# A nanobody on the helical face of a gonococcal glycosyltransferase-like protein

The surface covered by the binder is a mostly helical patch, edged by loops, on the glycosyltransferase 2-like domain-containing protein of Neisseria gonorrhoeae. The target sequence may represent one domain of that protein, and the binder is a 119-residue nanobody (VHH). All structures and binding outcomes described here are computed, and none is measured.

Target: MQPLVSVLICAYNVEKYFAQSLAAVVNQTWRNLDILIVDDGSTDGTLAIAKDFQKRDSRIKILAQAQNSGLIPSLNIGLDELAKSGGGEIYCAHRCRRYCLPRLD

Starting nanobody: QVQLVESGGGLVQPGGSLRLSCAASGSTSGLNTMGWYRQAPGEQRESVASMFLEDYPLYADSVKGRFTISRDNAKNTVALQMNSLKPEDTAVYYCHAVRYRGKGADEYWGQGTQVTVSS

In silico complex, binder last:
Amino acid sequence: MQPLVSVLICAYNVEKYFAQSLAAVVNQTWRNLDILIVDDGSTDGTLAIAKDFQKRDSRIKILAQAQNSGLIPSLNIGLDELAKSGGGEIYCAHRCRRYCLPRLD
Amino acid sequence: QVQLVESGGGLVQPGGSLRLSCAASGSTSGLNTMGWYRQAPGEQRESVASMFLEDYPLYADSVKGRFTISRDNAKNTVALQMNSLKPEDTAVYYCHAVRYRGKGADEYWGQGTQVTVSS
């Protein structure tokens, strides 16, 4: 039995590499994931990519902000949401290239 | 617009293999994602395998290790190699493509091809 791992992804205007980053997360050998994407008011295709992955993987949840507020506010929003879900360890994928627990990039 | 045409479906015994192919025609520039969904009778259509751009596949858990998606952007084709087929894989398989437009997306669907896995 795999314990739940929560993955927090904060994204802003990263359409150029976001699909690659999300594919890496969803294809992890650890399968029991709760994946939360916080879109920080992106103006490019970032949110559309996130929604496309969500249609294909039910572990993905999206919080889309109306306006860009910055990395730290987005991380706090995401961490607060994950606390409601009662997940286990949390991994932060800052710019989809790093994992951080509990410090955020 | 974009038209998607599937081929390669059929009847196969459990443990067998099939290869599906899908050709895209029309206004095909900018198709970001191509892939496959399937629908069994009485069930919802579900994603099977997707290829983001040319190199980033995503597979449903139920097919991982057995199915392989490939994409040839020069020919605007996507293929699904299905090995170790099980009766549970019986479904109509649909080619699917997505073009992103700013915050939105256009989706395109093929007519479907039947795959039946039965003794």

Residues are numbered sequentially along each chain, without an antibody numbering scheme. In the starting model, CDR2 lays Phe52 against the target's Ala19, Phe53 and Arg56, and Leu58 against its Val26, Phe53 and Arg56. The binder's Ser50, Tyr56 and Pro57 backbone form hydrogen bonds with the target's Arg56, Gln20 and Asn27, respectively. From CDR3, Tyr100 rests on the target's Ala48, Ile49 and Asp52 and hydrogen-bonds to that aspartate, while Glu107 forms a salt bridge with the target's Lys55.

Every substitution is made in the binder. Each trial is built on and compared with the template, the best design up to that point, which is initially the starting nanobody.

## CDR3 and CDR2 across the helical face

Trial 1, Val98Ala/Gly102Tyr/Glu107Trp, is predicted to impair binding. In the template, Val98 grazes the target's Asp52 and Arg56, Gly102 lies lightly against its Asp44, Gly45 and Ala48, and Glu107 pairs with its Lys55. The variant cannot be placed reliably on the target. It gives up a charge pair and introduces two large rings, either of which could be costly, but the effects cannot be separated. The template is retained.

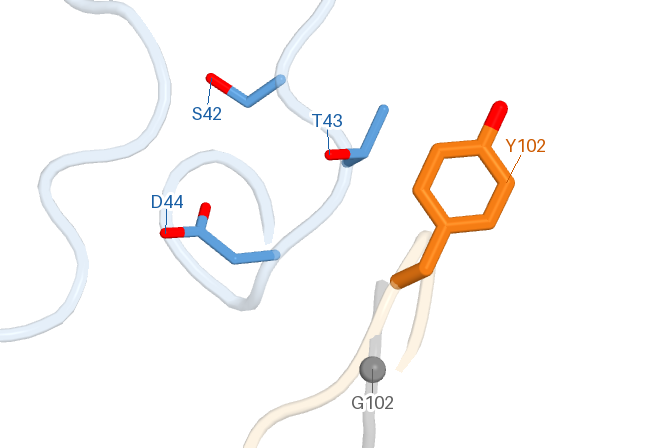
Gly102Tyr beside the target's Ser42, Thr43 and Asp44, with the old side chain in gray, the new one in orange and target residues in blue. Here and below, any dashes link polar atoms that lie close in one sampled model; some don't hold up in repeat predictions, and the text doesn't count them.

In trial 2, Arg101Thr leaves predicted binding essentially unchanged. Neither the long, charged arginine nor the short, polar threonine keeps a lasting contact with the target, which probably explains the indifference of this CDR3 position. The substitution is not adopted.

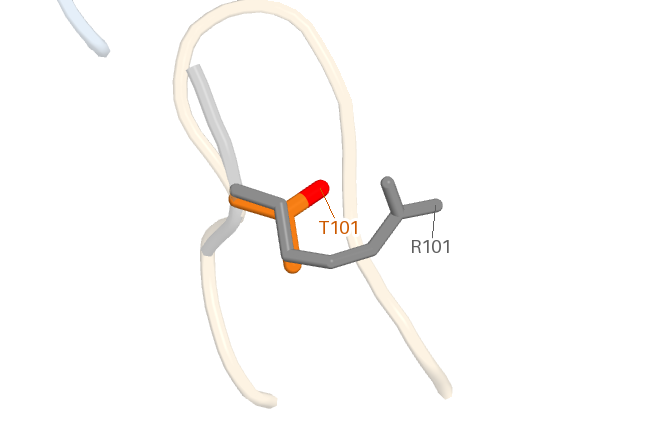
Arg101Thr, with no target residue near enough to be drawn.

With Phe52Tyr, trial 3 comes out behind in the prediction. The template's phenylalanine sits among the target's Ala19, Phe53 and Arg56, whereas the tyrosine variant has no dependable bound position. Only a hydroxyl is added, so a reasonable inference is that the ring's surroundings, in this particular pose, offer it too little room or no polar partner. Phe52 stays in the template.

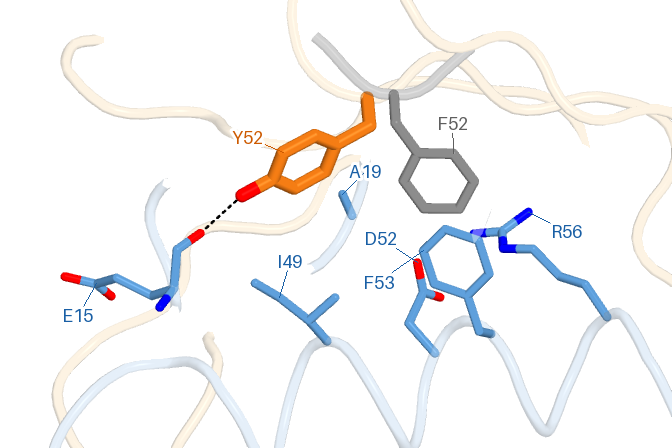
Phe52Tyr among the target's Glu15, Ala19, Ile49, Asp52, Phe53 and Arg56.

## CDR3 beside the target's Asp44 loop

The Ser50Gly/Arg101Thr/Gly102Ala variant of trial 4 is predicted to bind better. At the edge of CDR2, Gly50 loses the serine's hydrogen bond to the target's Arg56 and only brushes that residue. In CDR3, Thr101 now makes slight contact with the target's Asp44, Gly45 and Ala48, and Ala102 settles against Asp44 more firmly than glycine did. A methyl group may fill a small gap here while restraining the loop. Arg101Thr is neutral alone, which suggests that the gain needs at least one of the other changes, but neither is isolated. All three enter the template.

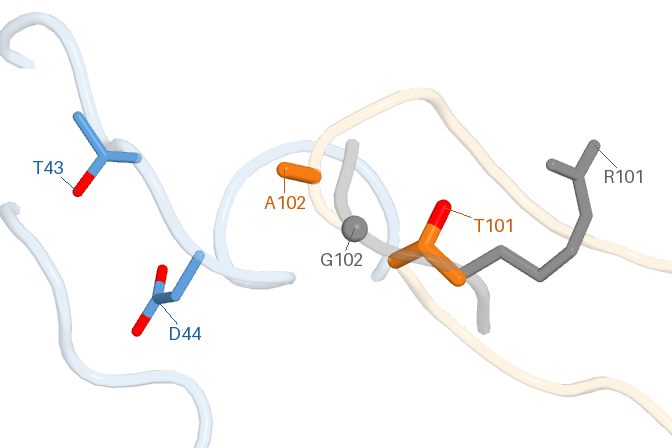
Gly102Ala and Arg101Thr near the target's Thr43 and Asp44.

Trial 5 introduces Ala102Tyr, which is predicted to destabilize the complex greatly. The alanine's close fit against the target's Asp44 gives way to a model with no well-defined binding mode. Because this is a single substitution, the loss belongs to position 102, where a ring is probably too bulky to lie so near the target's loop. The same problem may contribute in trial 1. Ala102 is kept.

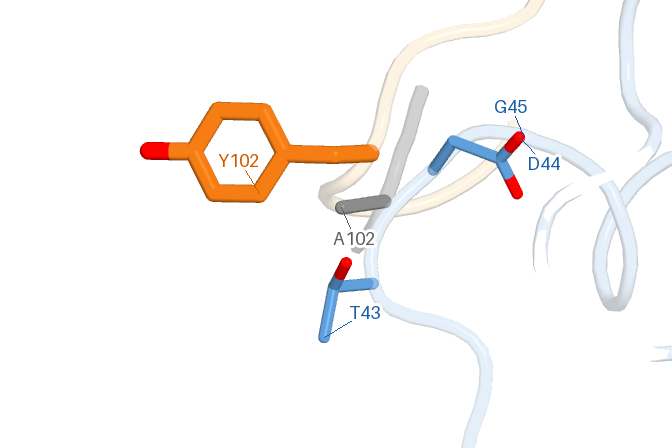
Ala102Tyr next to the target's Thr43, Asp44 and Gly45.

Thr33His/Ala102Thr, in trial 6, falls far behind in the prediction. The template's Thr33, in CDR1, just reaches the target's Asp52 and Arg56, and Ala102 rests on its Asp44; the variant's placement is too uncertain to assign new contacts. Both side chains grow, and a branched threonine might crowd position 102, although the histidine could equally be responsible. Neither is carried forward.

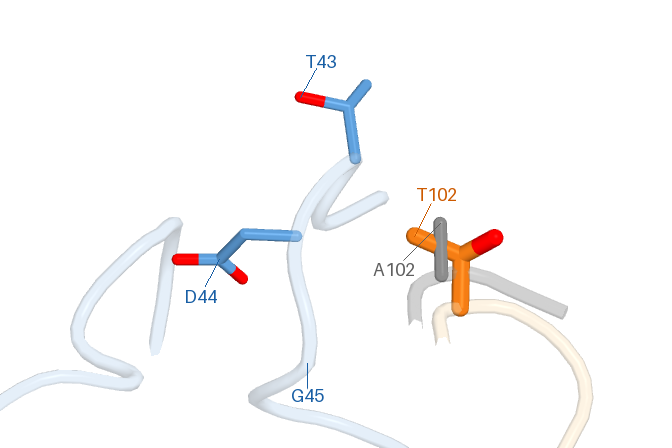
Ala102Thr alongside the target's Thr43, Asp44 and Gly45.

In trial 7, the CDR3 substitutions Val98Glu/Thr101Ser/Gly104Ser are predicted to impair binding severely. All three original residues make only glancing contacts: Val98 with the target's Asp52 and Arg56, Thr101 with its Asp44, Gly45 and Ala48, and Gly104 with Ala48. No reliable complex emerges for the variant, and such slight contacts do not explain so large a loss. Glutamate might be repelled by the target's Asp52, or the loop might need glycine's flexibility. The template is unchanged.

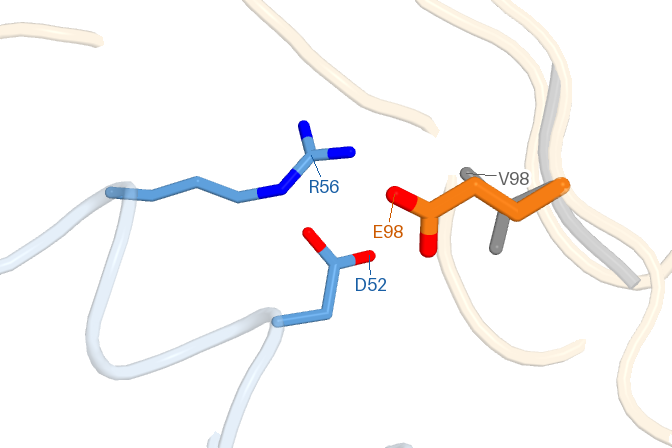
Val98Glu near the target's Asp52 and Arg56, with the variant laid onto the earlier design's pose.

## The aromatic contacts of CDR2 and CDR3

Trial 8 combines Phe52Tyr/Glu107His and is predicted to improve binding. The nanobody shifts on the target. Its residue 52 leaves the target's Phe53 and Arg56 and now lies along Ala19, Gln20 and Ala23. His107 exchanges the glutamate's salt bridge to the target's Lys55 for a hydrogen bond to its Asp52, which the binder's Ala105 also comes to rest against. In return, the binder loses the hydrogen bonds from its Tyr56 to the target's Gln20 and from its Pro57 to Asn27, as well as the contact of its Leu58 with Val26.

The contrast with trial 3 shows that the effect of Tyr52 depends on context. The shifted pose plausibly accommodates its hydroxyl, and histidine can donate a hydrogen bond to an aspartate that glutamate would repel. The template has also changed since trial 3, however, so His107 cannot take sole credit. Both substitutions are adopted.

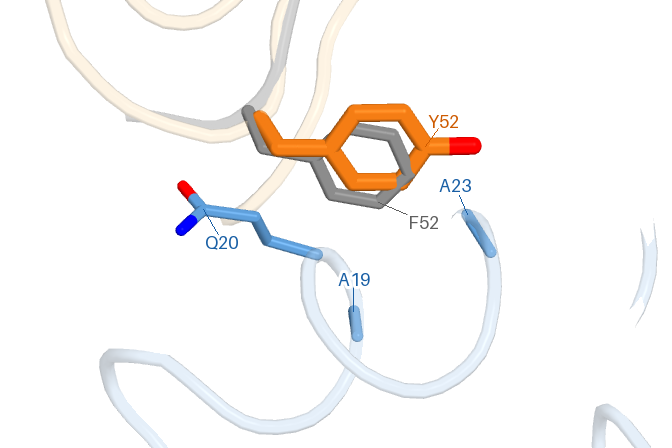
Phe52Tyr against the target's Ala19, Gln20 and Ala23, with the old binder laid onto the new pose.

The Tyr100Ser/Thr101Arg variant of trial 9 is predicted to bind far worse. Tyr100 covers the target's Ala48 and Ile49 and both touches and hydrogen-bonds to its Asp52, while Thr101 only skims the neighboring surface. The variant finds no convincing position. Serine retains a hydroxyl but lacks the ring's reach and nonpolar area, making it the likelier cause, although arginine's earlier tolerance at 101 applies to a different pose. The template stands.

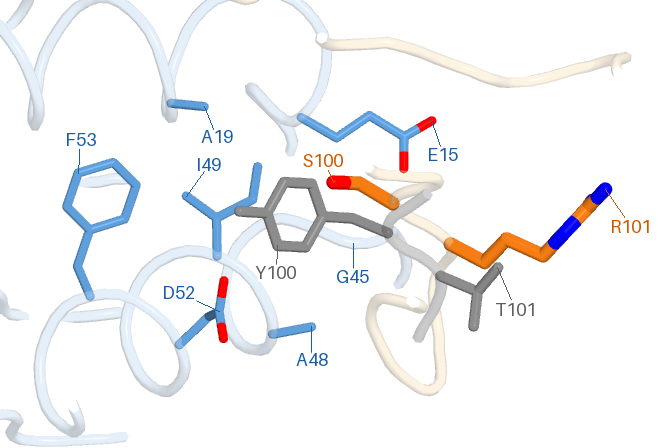
Tyr100Ser and Thr101Arg near the target's Gly45, Ala48, Ile49 and Asp52, with the variant laid onto the earlier design's pose.

In trial 10, Leu58Val/Tyr100Phe/Thr101Ser is predicted to destabilize the complex strongly. Leu58 by now has only marginal contact with the target's Ala23, and Thr101 is similarly peripheral. Phenylalanine preserves the ring at 100 but cannot hydrogen-bond to the target's Asp52. That loss is a plausible cause, yet the variant's orientation is unresolved and three residues change together. None is retained.

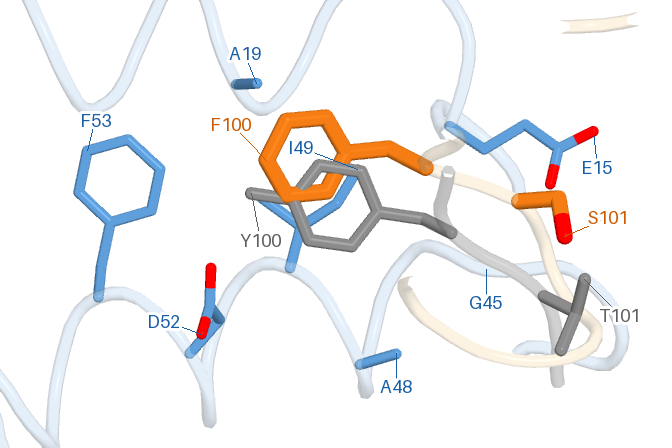
Tyr100Phe and Thr101Ser by the target's Gly45, Ala48, Ile49 and Asp52, with the variant laid onto the earlier design's pose.

Trial 11, Leu58Ile/His107Asn, comes out far behind in the prediction. The template's Leu58 grazes the target's Ala23 and its His107 bonds to the target's Asp52, but the variant yields no trustworthy arrangement. Asparagine can also donate hydrogen bonds, though it may be too short here, and isoleucine's branching near the backbone could disturb CDR2. Leu58 and His107 remain.

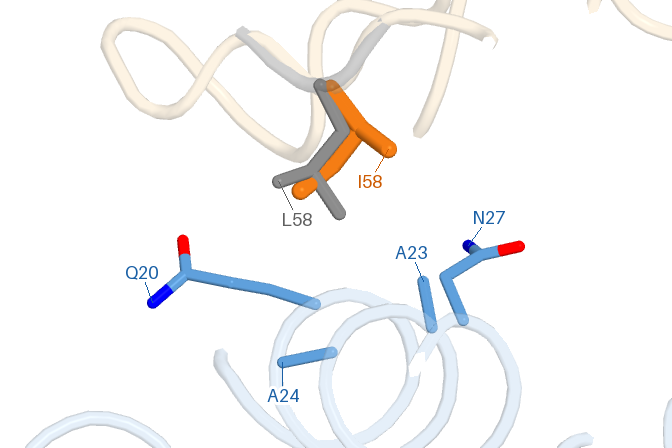
Leu58Ile facing the target's Gln20, Ala23, Ala24 and Asn27, with the variant laid onto the earlier design's pose.

Tyr52Leu alone, in trial 12, is predicted to impair binding greatly. Tyrosine spreads over the target's Ala19, Gln20 and Ala23, and with leucine the model no longer settles on a binding mode. Since phenylalanine serves in the earlier pose and tyrosine in this one, the position appears to need a broad, flat ring more than hydrophobicity alone. Tyr52 is kept.

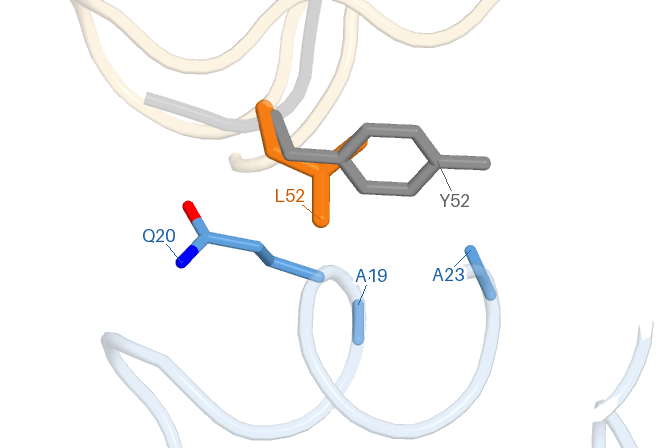
Tyr52Leu at the target's Ala19, Gln20 and Ala23, with the variant laid onto the earlier design's pose.

In trial 13, the Leu58Arg/Tyr100Phe variant is predicted to bind much worse. A long, charged side chain replaces the leucine near the target's Ala23, the hydroxyl that bonds to its Asp52 is removed, and the variant cannot be positioned with confidence. Sharing Tyr100Phe with trial 10 strengthens the case for that hydroxyl, but both trials also replace Leu58, so the question stays open. The template is again retained.

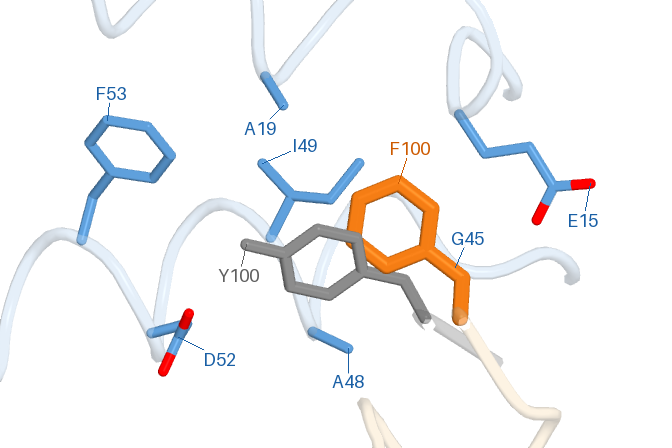
Tyr100Phe near the target's Ala48, Ile49 and Asp52, with the variant laid onto the earlier design's pose.

## Along the target's Gln20 and Ala48 helices

Trial 14 makes the single substitution Leu53Gly, which is predicted to stabilize the complex. The leucine lies against the target's Lys16, whereas glycine only brushes its Gln20. Elsewhere, the binder's Tyr56 gains contact with the target's Ala23 and Leu58 with its Asn27, while the binder's Ala105 withdraws from the target's Asp52. Removing the side chain, or freeing the backbone, apparently lets CDR2 seat more closely along the helix. Gly53 joins the template.

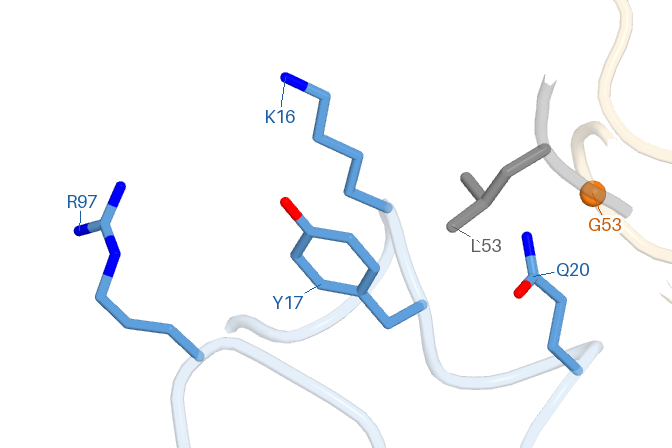
Leu53Gly near the target's Lys16, Tyr17, Gln20 and Arg97.

With Tyr100Ile/Gly104Thr, trial 15 comes out far behind in the prediction. In the template, Tyr100 covers the target's Ala48, Ile49 and Asp52, and Gly104 just meets its Ala48; the variant has no credible bound pose. Isoleucine offers neither the ring nor the hydrogen bond to the aspartate, and threonine may crowd or stiffen the loop. Either could account for the loss, and neither is adopted.

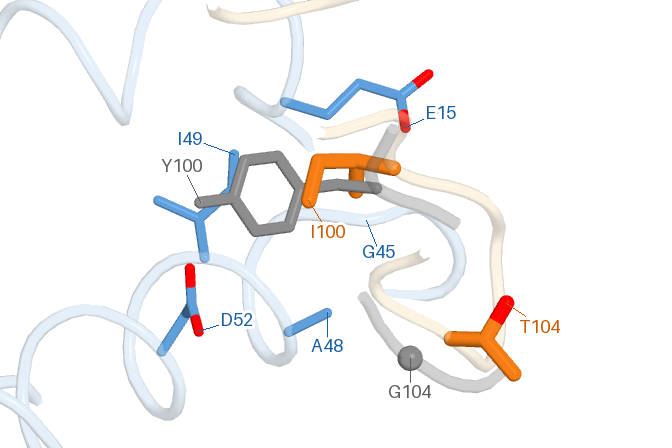
Tyr100Ile and Gly104Thr near the target's Gly45, Ala48, Ile49 and Asp52, with the variant laid onto the earlier design's pose.

Trial 16, Asp55Leu/Tyr56Val, is predicted to impair binding severely. In CDR2, Leu55 presses against the target's Gln20 and Tyr99, which the aspartate only grazes. Val56, however, reaches only Gln20, where the tyrosine also covers Ala23 and Ala24. The lost coverage of the helix probably outweighs the new contact, although removing the aspartate's charge may matter too. The template is kept.

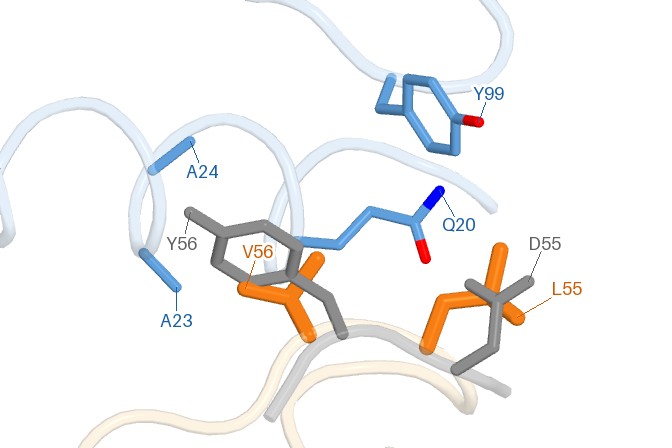
Asp55Leu and Tyr56Val beside the target's Gln20, Ala23, Ala24 and Tyr99.

## The complete interface

The best design overall is that of trial 14, carrying Ser50Gly/Phe52Tyr/Leu53Gly/Arg101Thr/Gly102Ala/Glu107His. It is predicted to bind far better than the starting nanobody, although its modelled interface is only moderately certain.

Final nanobody: QVQLVESGGGLVQPGGSLRLSCAASGSTSGLNTMGWYRQAPGEQRESVAGMYGEDYPLYADSVKGRFTISRDNAKNTVALQMNSLKPEDTAVYYCHAVRYTAKGADHYWGQGTQVTVSS

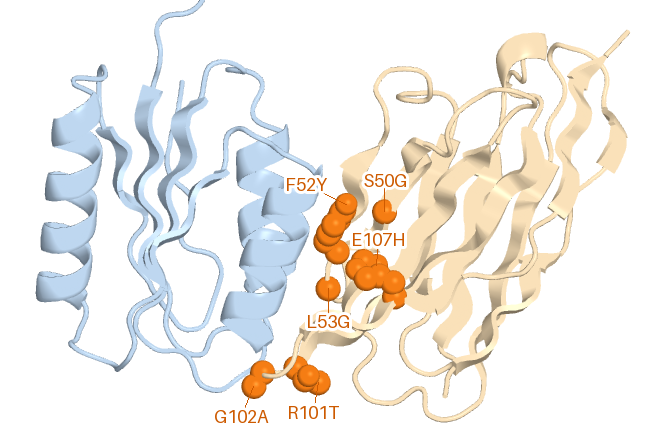
The whole final complex, with the target in pale blue, the binder in pale orange and the side chains that differ from the start as orange spheres.

The predictions favor a binder that lays aromatic rings on the target's alanine-rich helical surfaces. In CDR2, Tyr52 covers the target's Ala19, Gln20, Ala23 and Phe53, Tyr56 covers its Gln20, Ala23 and Ala24, and Leu58 meets its Ala23 and Asn27. Glycine at binder position 53 seems to let these residues draw close. In CDR3, the favored arrangement is Tyr100 over the target's Ala48 and Ile49, hydrogen bonds from both Tyr100 and His107 to its Asp52, and a small alanine at 102 against its Asp44.

The clearest things to avoid in the binder, according to the predictions, are a bulky ring at 102 and an aliphatic side chain in place of the ring at 52. Replacing Tyr56, Leu58, Tyr100 or Gly104, or placing an acid at 98, also appears unfavorable, though each is tested only alongside other substitutions. Tyrosine at 52 is favored only in the context of the later design, so these preferences are best applied together.